Researcher: The target is glutaredoxin from Candidatus Defluviicoccus seviourii: MATVEIYASPYCGYCHRAKRLLQDRNIPFEEIDVVMDPKRRQEMVQRAGGAQTVPQIFINGRHIGGSDQLAELDRAGQLQALLDAPENAAGADPA

The starting minibinder is: SDKFFDEKLDELKTKYGITEEHYRFFKRALRILKKHGKEDELKKLLEALLNYAKKSKEGGGDQEKLAKEFIEISKSIAKLKEFLKNN

Predicted starting complex, target first:
């Protein structure tokens, strides 16, 4: 099962766009509200390599970027393949 | 007054989709800030938040400026949370 995480704010238009894209495609996701929880905001910054803006999107542990990057994957027809990939591509070491 | 705050919070909820957690937080904040004569701080925060939410939803705006506004609003909410923790 794919793990999709969005660090977001309910007040952010790009966050709403990213969520709507996933909802329109019936892709479940966990929304992580960074406004009310400073620990989750710091977690986002660390996982996103220093990025402080929302949204920040992770699929199966892989940092996708924000709304524009998600939309590009979708437009390129690559989103489902990423969702179907094992966690962190390999998950475990190859034999 | 409570009518002003109720209208602003309802607008955030119905037009901009704030979470129930955020709605309850601001309701609690209003109650406590009124006890300390500080409801103007919440008024300013809600006005800034509504303005940010409207500009963010319209699109076409300066996204760097919107990101800076969001950061400032987030800092204000953090300060408010700290005040509420002690009261």
């Amino acid at each position: 099962m794919a793990t999709v995480e969005i660090y977001a704010s309910p007040y952010c238009g790009y966050c709403h766009r990213a969520k709507r894209l996933l909802q329109d495609r019936n892709i479940p996701f966990e929304e992580i509200d960074v406004v009310m929880d400073p620990k989750r905001r710091q977690e986002m910054v660390q996982r996103a390599g220093g990025a402080q803006t929302v949204p920040q999107i992770f699929i199966n542990g892989r940092h996708i970027g924000g709304s524009d990057q998600l939309a590009e994957l979708d437009r390129a027809g690559q989103l489902q393949a990423l969702l179907d990939a094992p966690e962190n591509a390999a998950g475990a070491d190859p034999a | 007054s409570d009518k002003f705050f109720d209208e602003k919070l309802d607008e955030l909820k119905t037009k901009y989709g704030i979470t129930e957690e955020h709605y309850r937080f601001f309701k609690r904040a209003l109650r406590i800030l009124k006890k300390h004569g500080k409801e103007d701080e919440l008024k300013k925060l809600l006005e800034a938040l509504l303005n940010y939410a409207k500009k963010s939803k319209e699109g076409g705006g300066d996204q760097e400026k919107l990101a800076k506004e969001f950061i400032e609003i987030s800092k204000s909410i953090a300060k408010l949370k700290e005040f509420l923790k002690n009261n």

Modeller: Every structure and binding outcome here is computed, not measured.

Researcher: Do p.His22Phe, p.Leu49Ala and p.Tyr52Phe, in the binder's helices 2 and 3, together reduce its affinity?

Modeller: Yes, predicted affinity decreases. Neither this candidate nor the starting design can be placed reliably on the target, so contacts cannot explain why.

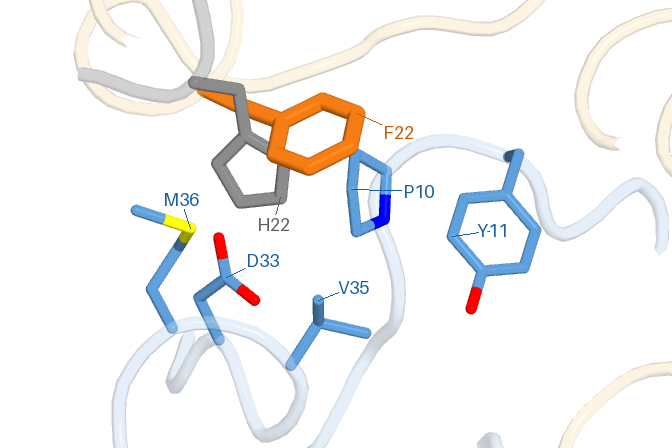
The p.His22Phe site, with the old side chain gray, the new one orange, and target Pro10, Tyr11, Asp33, Val35 and Met36 blue. The close-ups each come from a single predicted structure, whose polar contacts are dashed; the text follows the consensus of the predictions, so the two can differ.

Researcher: With p.Ile18Phe in a loop and p.Ala67His in helix 4, is binding tighter than at the start?

Modeller: No, modelled binding is weaker. Even with these two rings, the binder finds no convincing position.

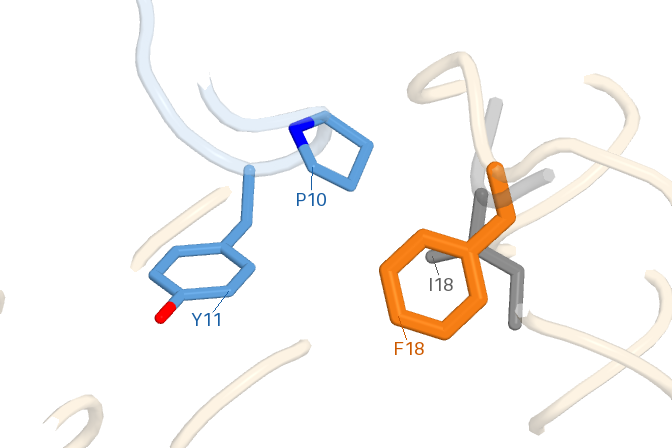
The p.Ile18Phe site with target Pro10 and Tyr11.

Researcher: Would p.Ser56Pro in helix 3, with p.Gln63Phe and p.Ile77Trp in helix 4, make the binder better?

Modeller: Probably not; the prediction looks worse. Proline may disturb the helix, but the placement remains uncertain and no substitution can be singled out.

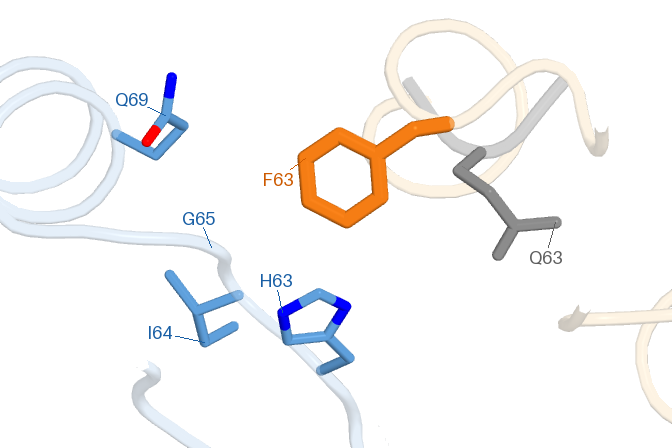
The p.Gln63Phe site with target His63, Ile64, Gly65 and Gln69, the old binder overlaid on the new pose.

Researcher: Are p.Tyr16Trp, p.Phe25Met and p.Gln63Tyr, in helices 1, 2 and 4, a gain or a loss?

Modeller: A predicted loss. Redistributing the aromatic side chains gives no trustworthy interface to interpret.

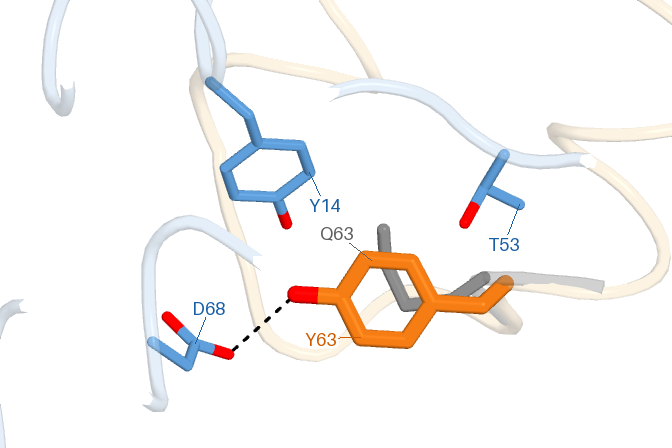
The p.Gln63Tyr site with target Tyr14, Thr53 and Asp68, the old binder overlaid on the new pose.

Researcher: How would binding shift with p.Ile18Tyr in the loop and p.Glu21Phe in helix 2?

Modeller: It is expected to weaken, again without a dependable arrangement to explain it. The start remains the best design so far.

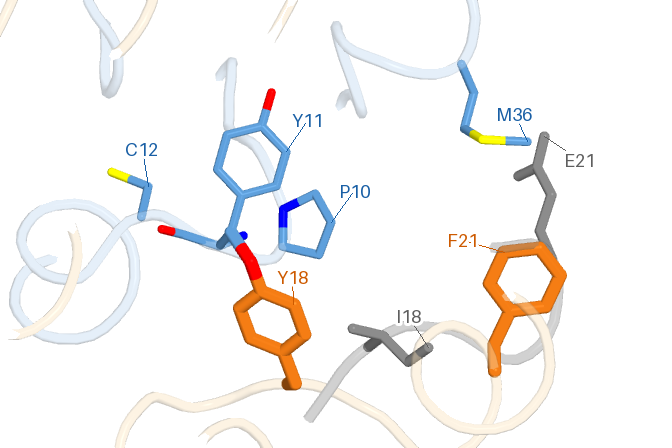
The p.Ile18Tyr and p.Glu21Phe sites with target Pro10, Tyr11, Cys12 and Met36.

Researcher: Does p.Lys57Phe, in helix 3, reduce affinity?

Modeller: No, predicted affinity increases, and the substitution is kept. The binder now has a credible position, with Phe57 against target Tyr11, Cys12, Gly13 and His16 and its backbone hydrogen-bonded to target Arg17. A flat, nonpolar ring plausibly covers this patch better than a flexible, charged lysine.

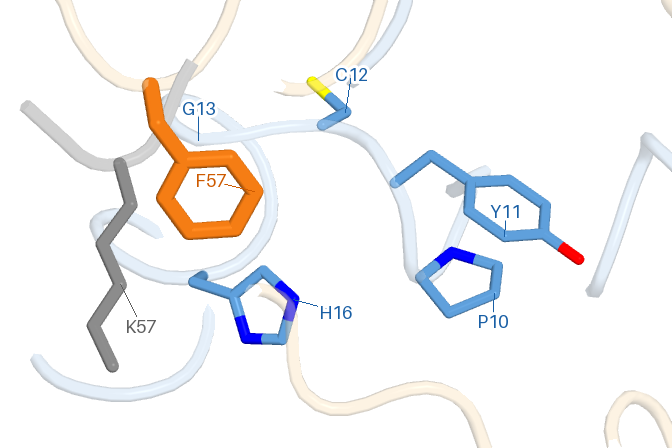
The p.Lys57Phe site with target Pro10, Tyr11, Cys12, Gly13 and His16.

Researcher: Does a candidate with p.His22Met, p.Ala53Ile and p.Ile71Tyr bind more tightly than the best design so far?

Modeller: No, modelled binding is far weaker, and the placement becomes uncertain again. Beforehand, binder His22 hydrogen-bonds to target Tyr11 and Asp33, binder Ala53 grazes that tyrosine, and binder Ile71 rests on target Arg41 and Gln52. Methionine cannot replace those bonds, and the larger side chains may crowd the interface, but these effects cannot be separated.

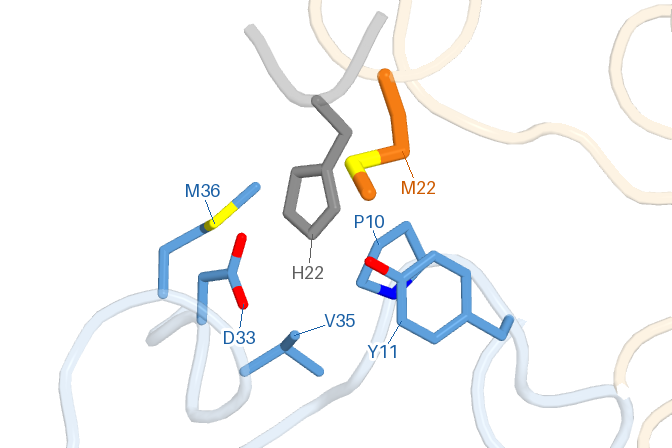
The p.His22Met site with target Pro10, Tyr11, Asp33, Val35 and Met36.

Researcher: Would p.Ile77Phe, in helix 4, improve the binder?

Modeller: Probably, yes; the prediction is better, so it carries forward. Isoleucine meets only target Val35, whereas phenylalanine also reaches target Tyr11 and Met36. The larger ring seems to cover more of this hydrophobic surface.

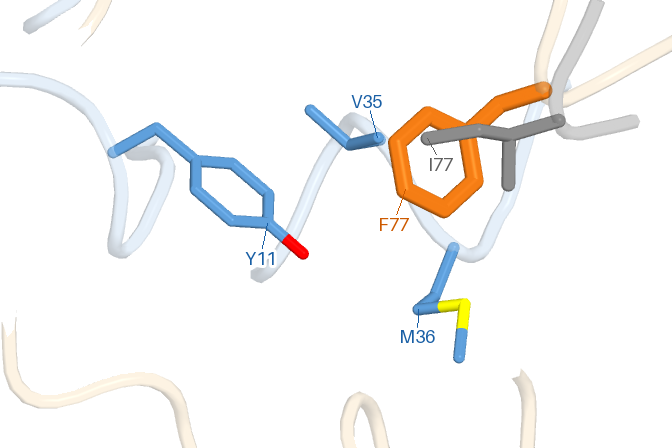
The p.Ile77Phe site with target Tyr11, Val35 and Met36.

Researcher: Is p.Phe57Gln a gain or a loss for binding?

Modeller: A computed loss, so Phe57 stays. Its ring lies against target Cys12, Gly13 and His16, while glutamine retains only the glycine contact. Although contacts also shift elsewhere, this suggests that the patch prefers a broad nonpolar face to polar glutamine or lysine.

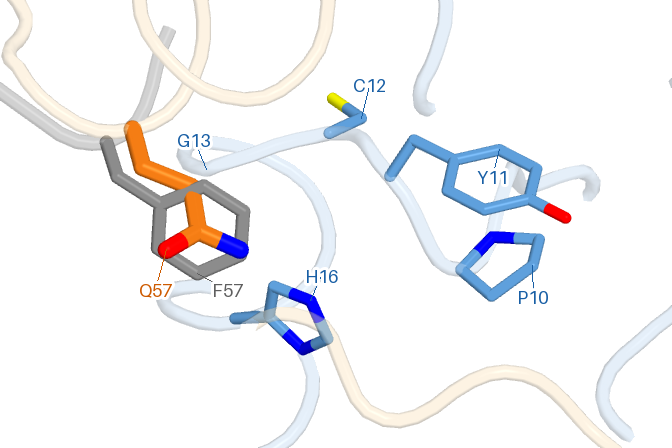
The p.Phe57Gln site with target Pro10, Tyr11, Cys12, Gly13 and His16.

Researcher: How would binding shift with p.Phe25Tyr, in helix 2?

Modeller: It is predicted to weaken. Binder Phe25 leans on target Met36, but tyrosine makes no lasting contact, and binder Glu21 loses that methionine too. The added hydroxyl may be awkward in these nonpolar surroundings.

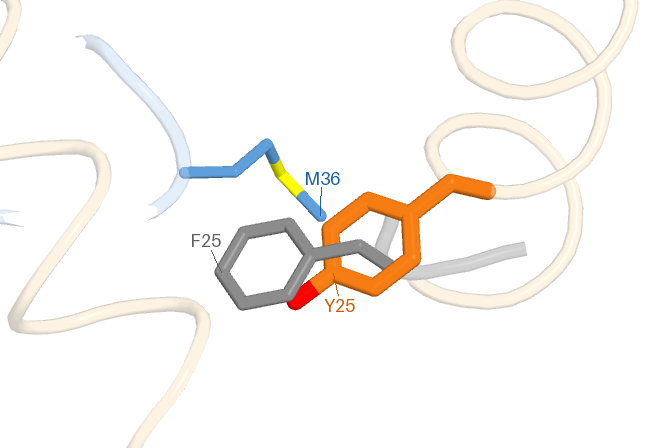
The p.Phe25Tyr site with target Met36.

Researcher: Do p.Gly60Ser in a loop, plus p.Ala67Leu and p.Lys81Asp in helix 4, reduce affinity?

Modeller: Yes, computed affinity falls. Leucine settles against target Gln52 and Thr53, but serine loses glycine's faint contact with target Tyr14, and aspartate loses lysine's hydrogen bond to the target Met36 backbone. With other contacts also changing, the cause is unresolved.

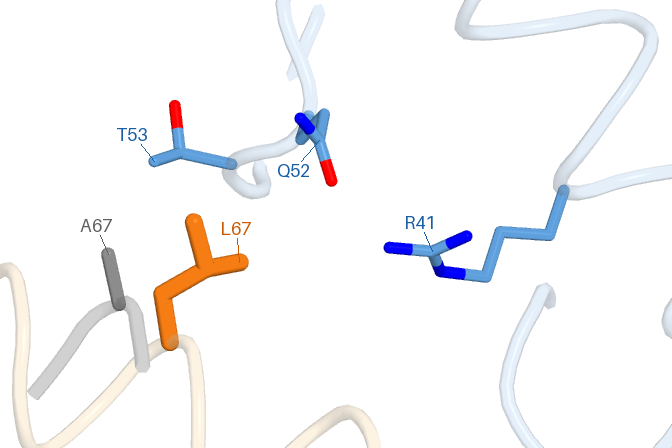
The p.Ala67Leu site with target Arg41, Gln52 and Thr53.

Researcher: Does p.Lys81Thr alone give tighter binding?

Modeller: No, predicted binding is essentially unchanged, and lysine stays. Threonine gives up both the packing and the hydrogen bond with target Met36, so these apparently contribute little.

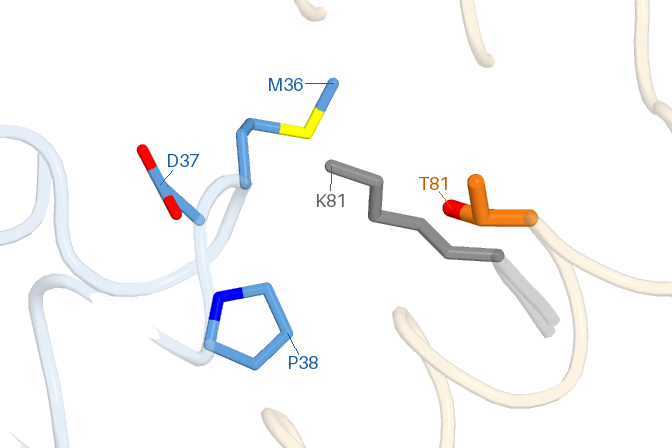
The p.Lys81Thr site with target Met36, Asp37 and Pro38.

Researcher: Would p.Tyr23Glu in helix 2 and p.Ser56Thr in helix 3 make the binder better?

Modeller: Probably, yes; the predicted gain is large, and both are kept. Binder Ser56 touches target Cys12 and hydrogen-bonds to the target Gly13 backbone. Threonine keeps these, adding a bond to the target Tyr11 backbone and packing against target Tyr14, perhaps because its methyl group orients the hydroxyl. Binder position 23 has no stable target contact either way, but could matter through the fold, so neither substitution earns sole credit.

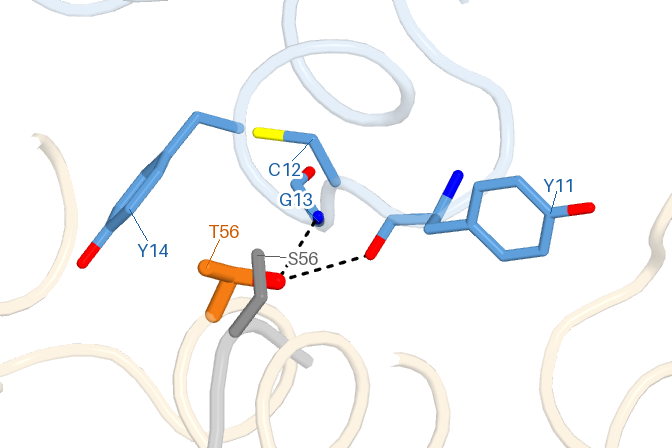
The p.Ser56Thr site with target Tyr11, Cys12, Gly13 and Tyr14.

Researcher: Is p.Phe70Asp, in helix 4, a gain or a loss?

Modeller: Seemingly neither; the prediction is a wash, so phenylalanine stays. The ring's contacts with target Ser9, Val34, Val35 and Val54 give way to a salt bridge with target Arg41. That charge pair, with new hydrogen bonds elsewhere, may offset the lost packing.

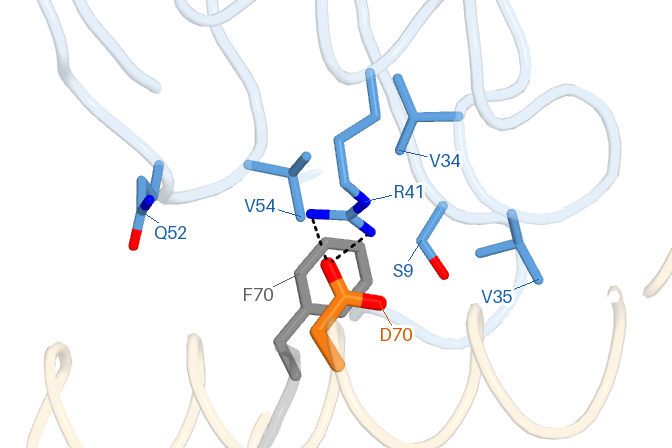
The p.Phe70Asp site with target Ser9, Val34, Val35, Arg41, Gln52 and Val54.

Researcher: How would binding shift with p.Thr56Met and p.Phe70Ser?

Modeller: It is expected to weaken greatly. Methionine still touches target Cys12 but lacks the hydroxyl that bonds to the target backbone. Serine trades the ring's packing for a hydrogen bond to target Arg41, while binder Ile18 and Phe26 lose target Tyr11. Since aspartate can replace that ring without evident cost, losing threonine is the likelier cause, though it is not isolated.

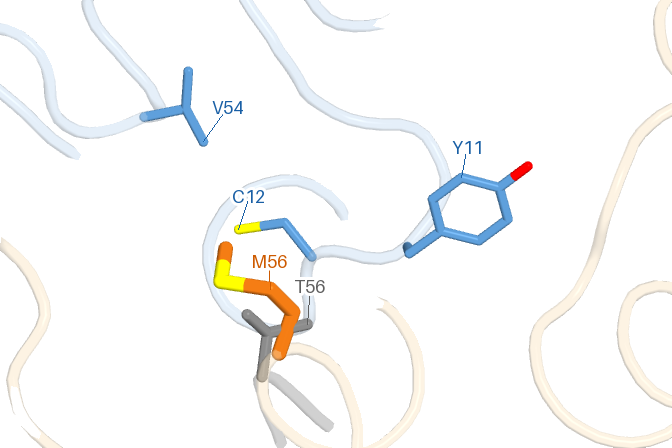
The p.Thr56Met site with target Tyr11, Cys12 and Val54, the old binder overlaid on the new pose.

Researcher: Does p.Ser74Thr, in helix 4, reduce affinity?

Modeller: No, modelled affinity seems steady, and serine stays. Both residues lie against target Arg41, and threonine adds a hydrogen bond to it. Such a bond may gain little when water can satisfy the same groups.

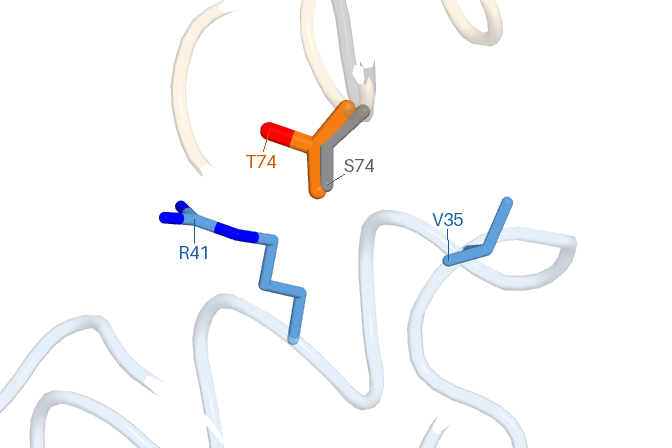
The p.Ser74Thr site with target Val35 and Arg41.

Researcher: Does p.Leu12Trp, in helix 1, give tighter binding than the best design so far?

Modeller: No, predicted binding is weaker. Either side chain meets target Tyr11, but with tryptophan, binder Phe57 loses target Cys12. The extra bulk may disturb the neighbouring fit.

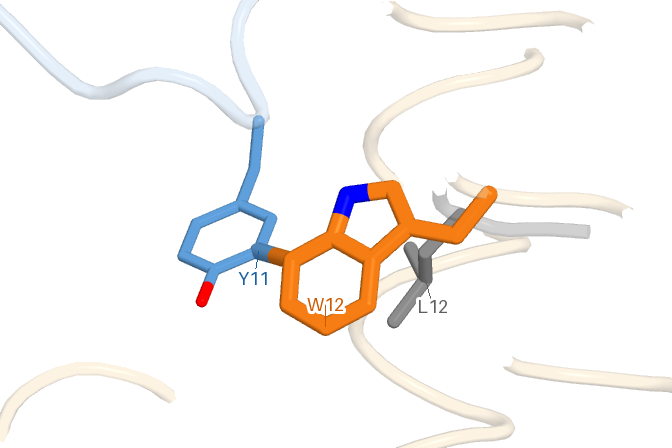
The p.Leu12Trp site with target Tyr11.

Researcher: Are p.Leu9Ile in helix 1, p.Gly59Asn in a loop and p.Gln63Glu in helix 4 a gain or a loss?

Modeller: A modelled loss. Binder position 9 has no persistent contact either way, and asparagine loses glycine's light touch on target Tyr14 and Arg17. Binder Gln63 packs against and hydrogen-bonds to that tyrosine, whereas glutamate instead sits near target Asp68. Repulsion between the negative charges is plausible, but unproven.

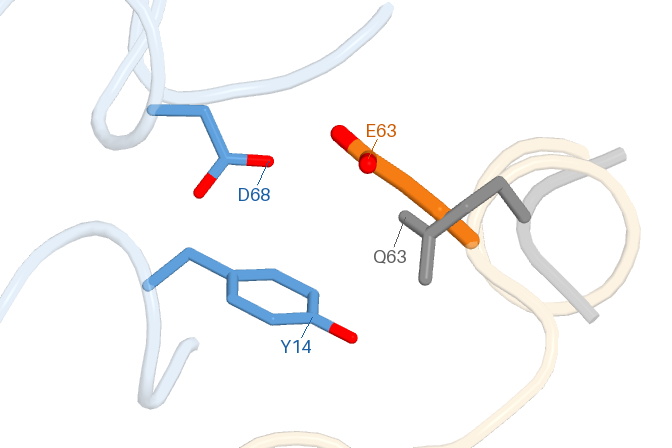
The p.Gln63Glu site with target Tyr14 and Asp68.

Researcher: How would binding shift with p.Phe26Leu in helix 2, plus p.Gly59Asn and p.Phe70Asp?

Modeller: It is predicted to strengthen, and all three are kept. Leucine only brushes target Tyr11, where phenylalanine packs. Asparagine now hydrogen-bonds to target Arg17, and aspartate again exchanges hydrophobic packing for a salt bridge with target Arg41. Engaging both arginines may help, but p.Phe70Asp alone is neutral and p.Gly59Asn also appears in a losing candidate, so the gain belongs to the combination.

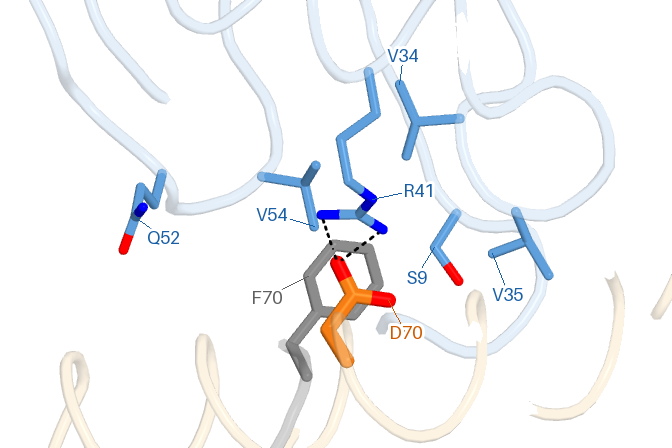
The p.Phe70Asp site with target Ser9, Val34, Val35, Arg41, Gln52 and Val54.

Researcher: Which design is best overall?

Modeller: The one carrying p.Tyr23Glu, p.Phe26Leu, p.Ser56Thr, p.Lys57Phe, p.Gly59Asn, p.Phe70Asp and p.Ile77Phe. It has a confidently modelled interface and is predicted to bind far better than the start.

Its sequence is: SDKFFDEKLDELKTKYGITEEHERFLKRALRILKKHGKEDELKKLLEALLNYAKKTFENGGDQEKLAKEDIEISKSFAKLKEFLKNN

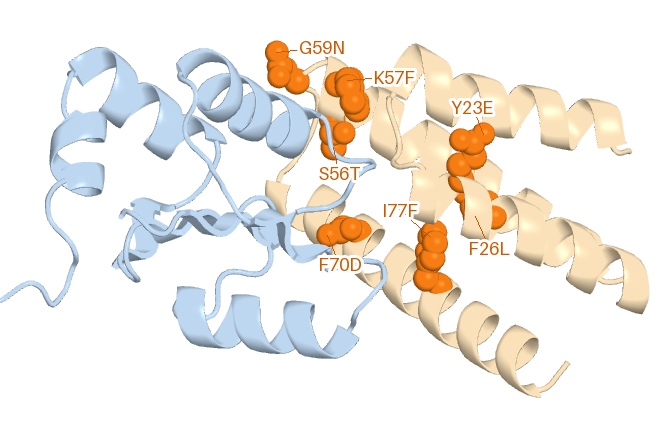
The whole final complex, with the target pale blue, the binder pale orange and side chains that differ from the start as orange spheres.

Researcher: What does this target want from a binder?

Modeller: The predictions favor a close fit along the target stretch from Tyr11 to His16, using an aromatic ring at binder position 57 and, probably, threonine at 56 to bond with the target backbone. They also favor phenylalanines at binder positions 25 and 77 against the hydrophobic patch around target Met36. Binder His22 looks worth preserving for its bonds to target Tyr11 and Asp33. Asparagine at binder position 59 and aspartate at 70 suit target Arg17 and Arg41, though their benefit appears only together with leucine at binder position 26.

In the binder, the predictions disfavor lysine or glutamine at 57, an added hydroxyl at 25 and tryptophan's bulk at 12. Less certainly, because other substitutions accompany them, they argue against nonpolar replacements at 22 or 56 and a negative charge at 63, beside target Asp68.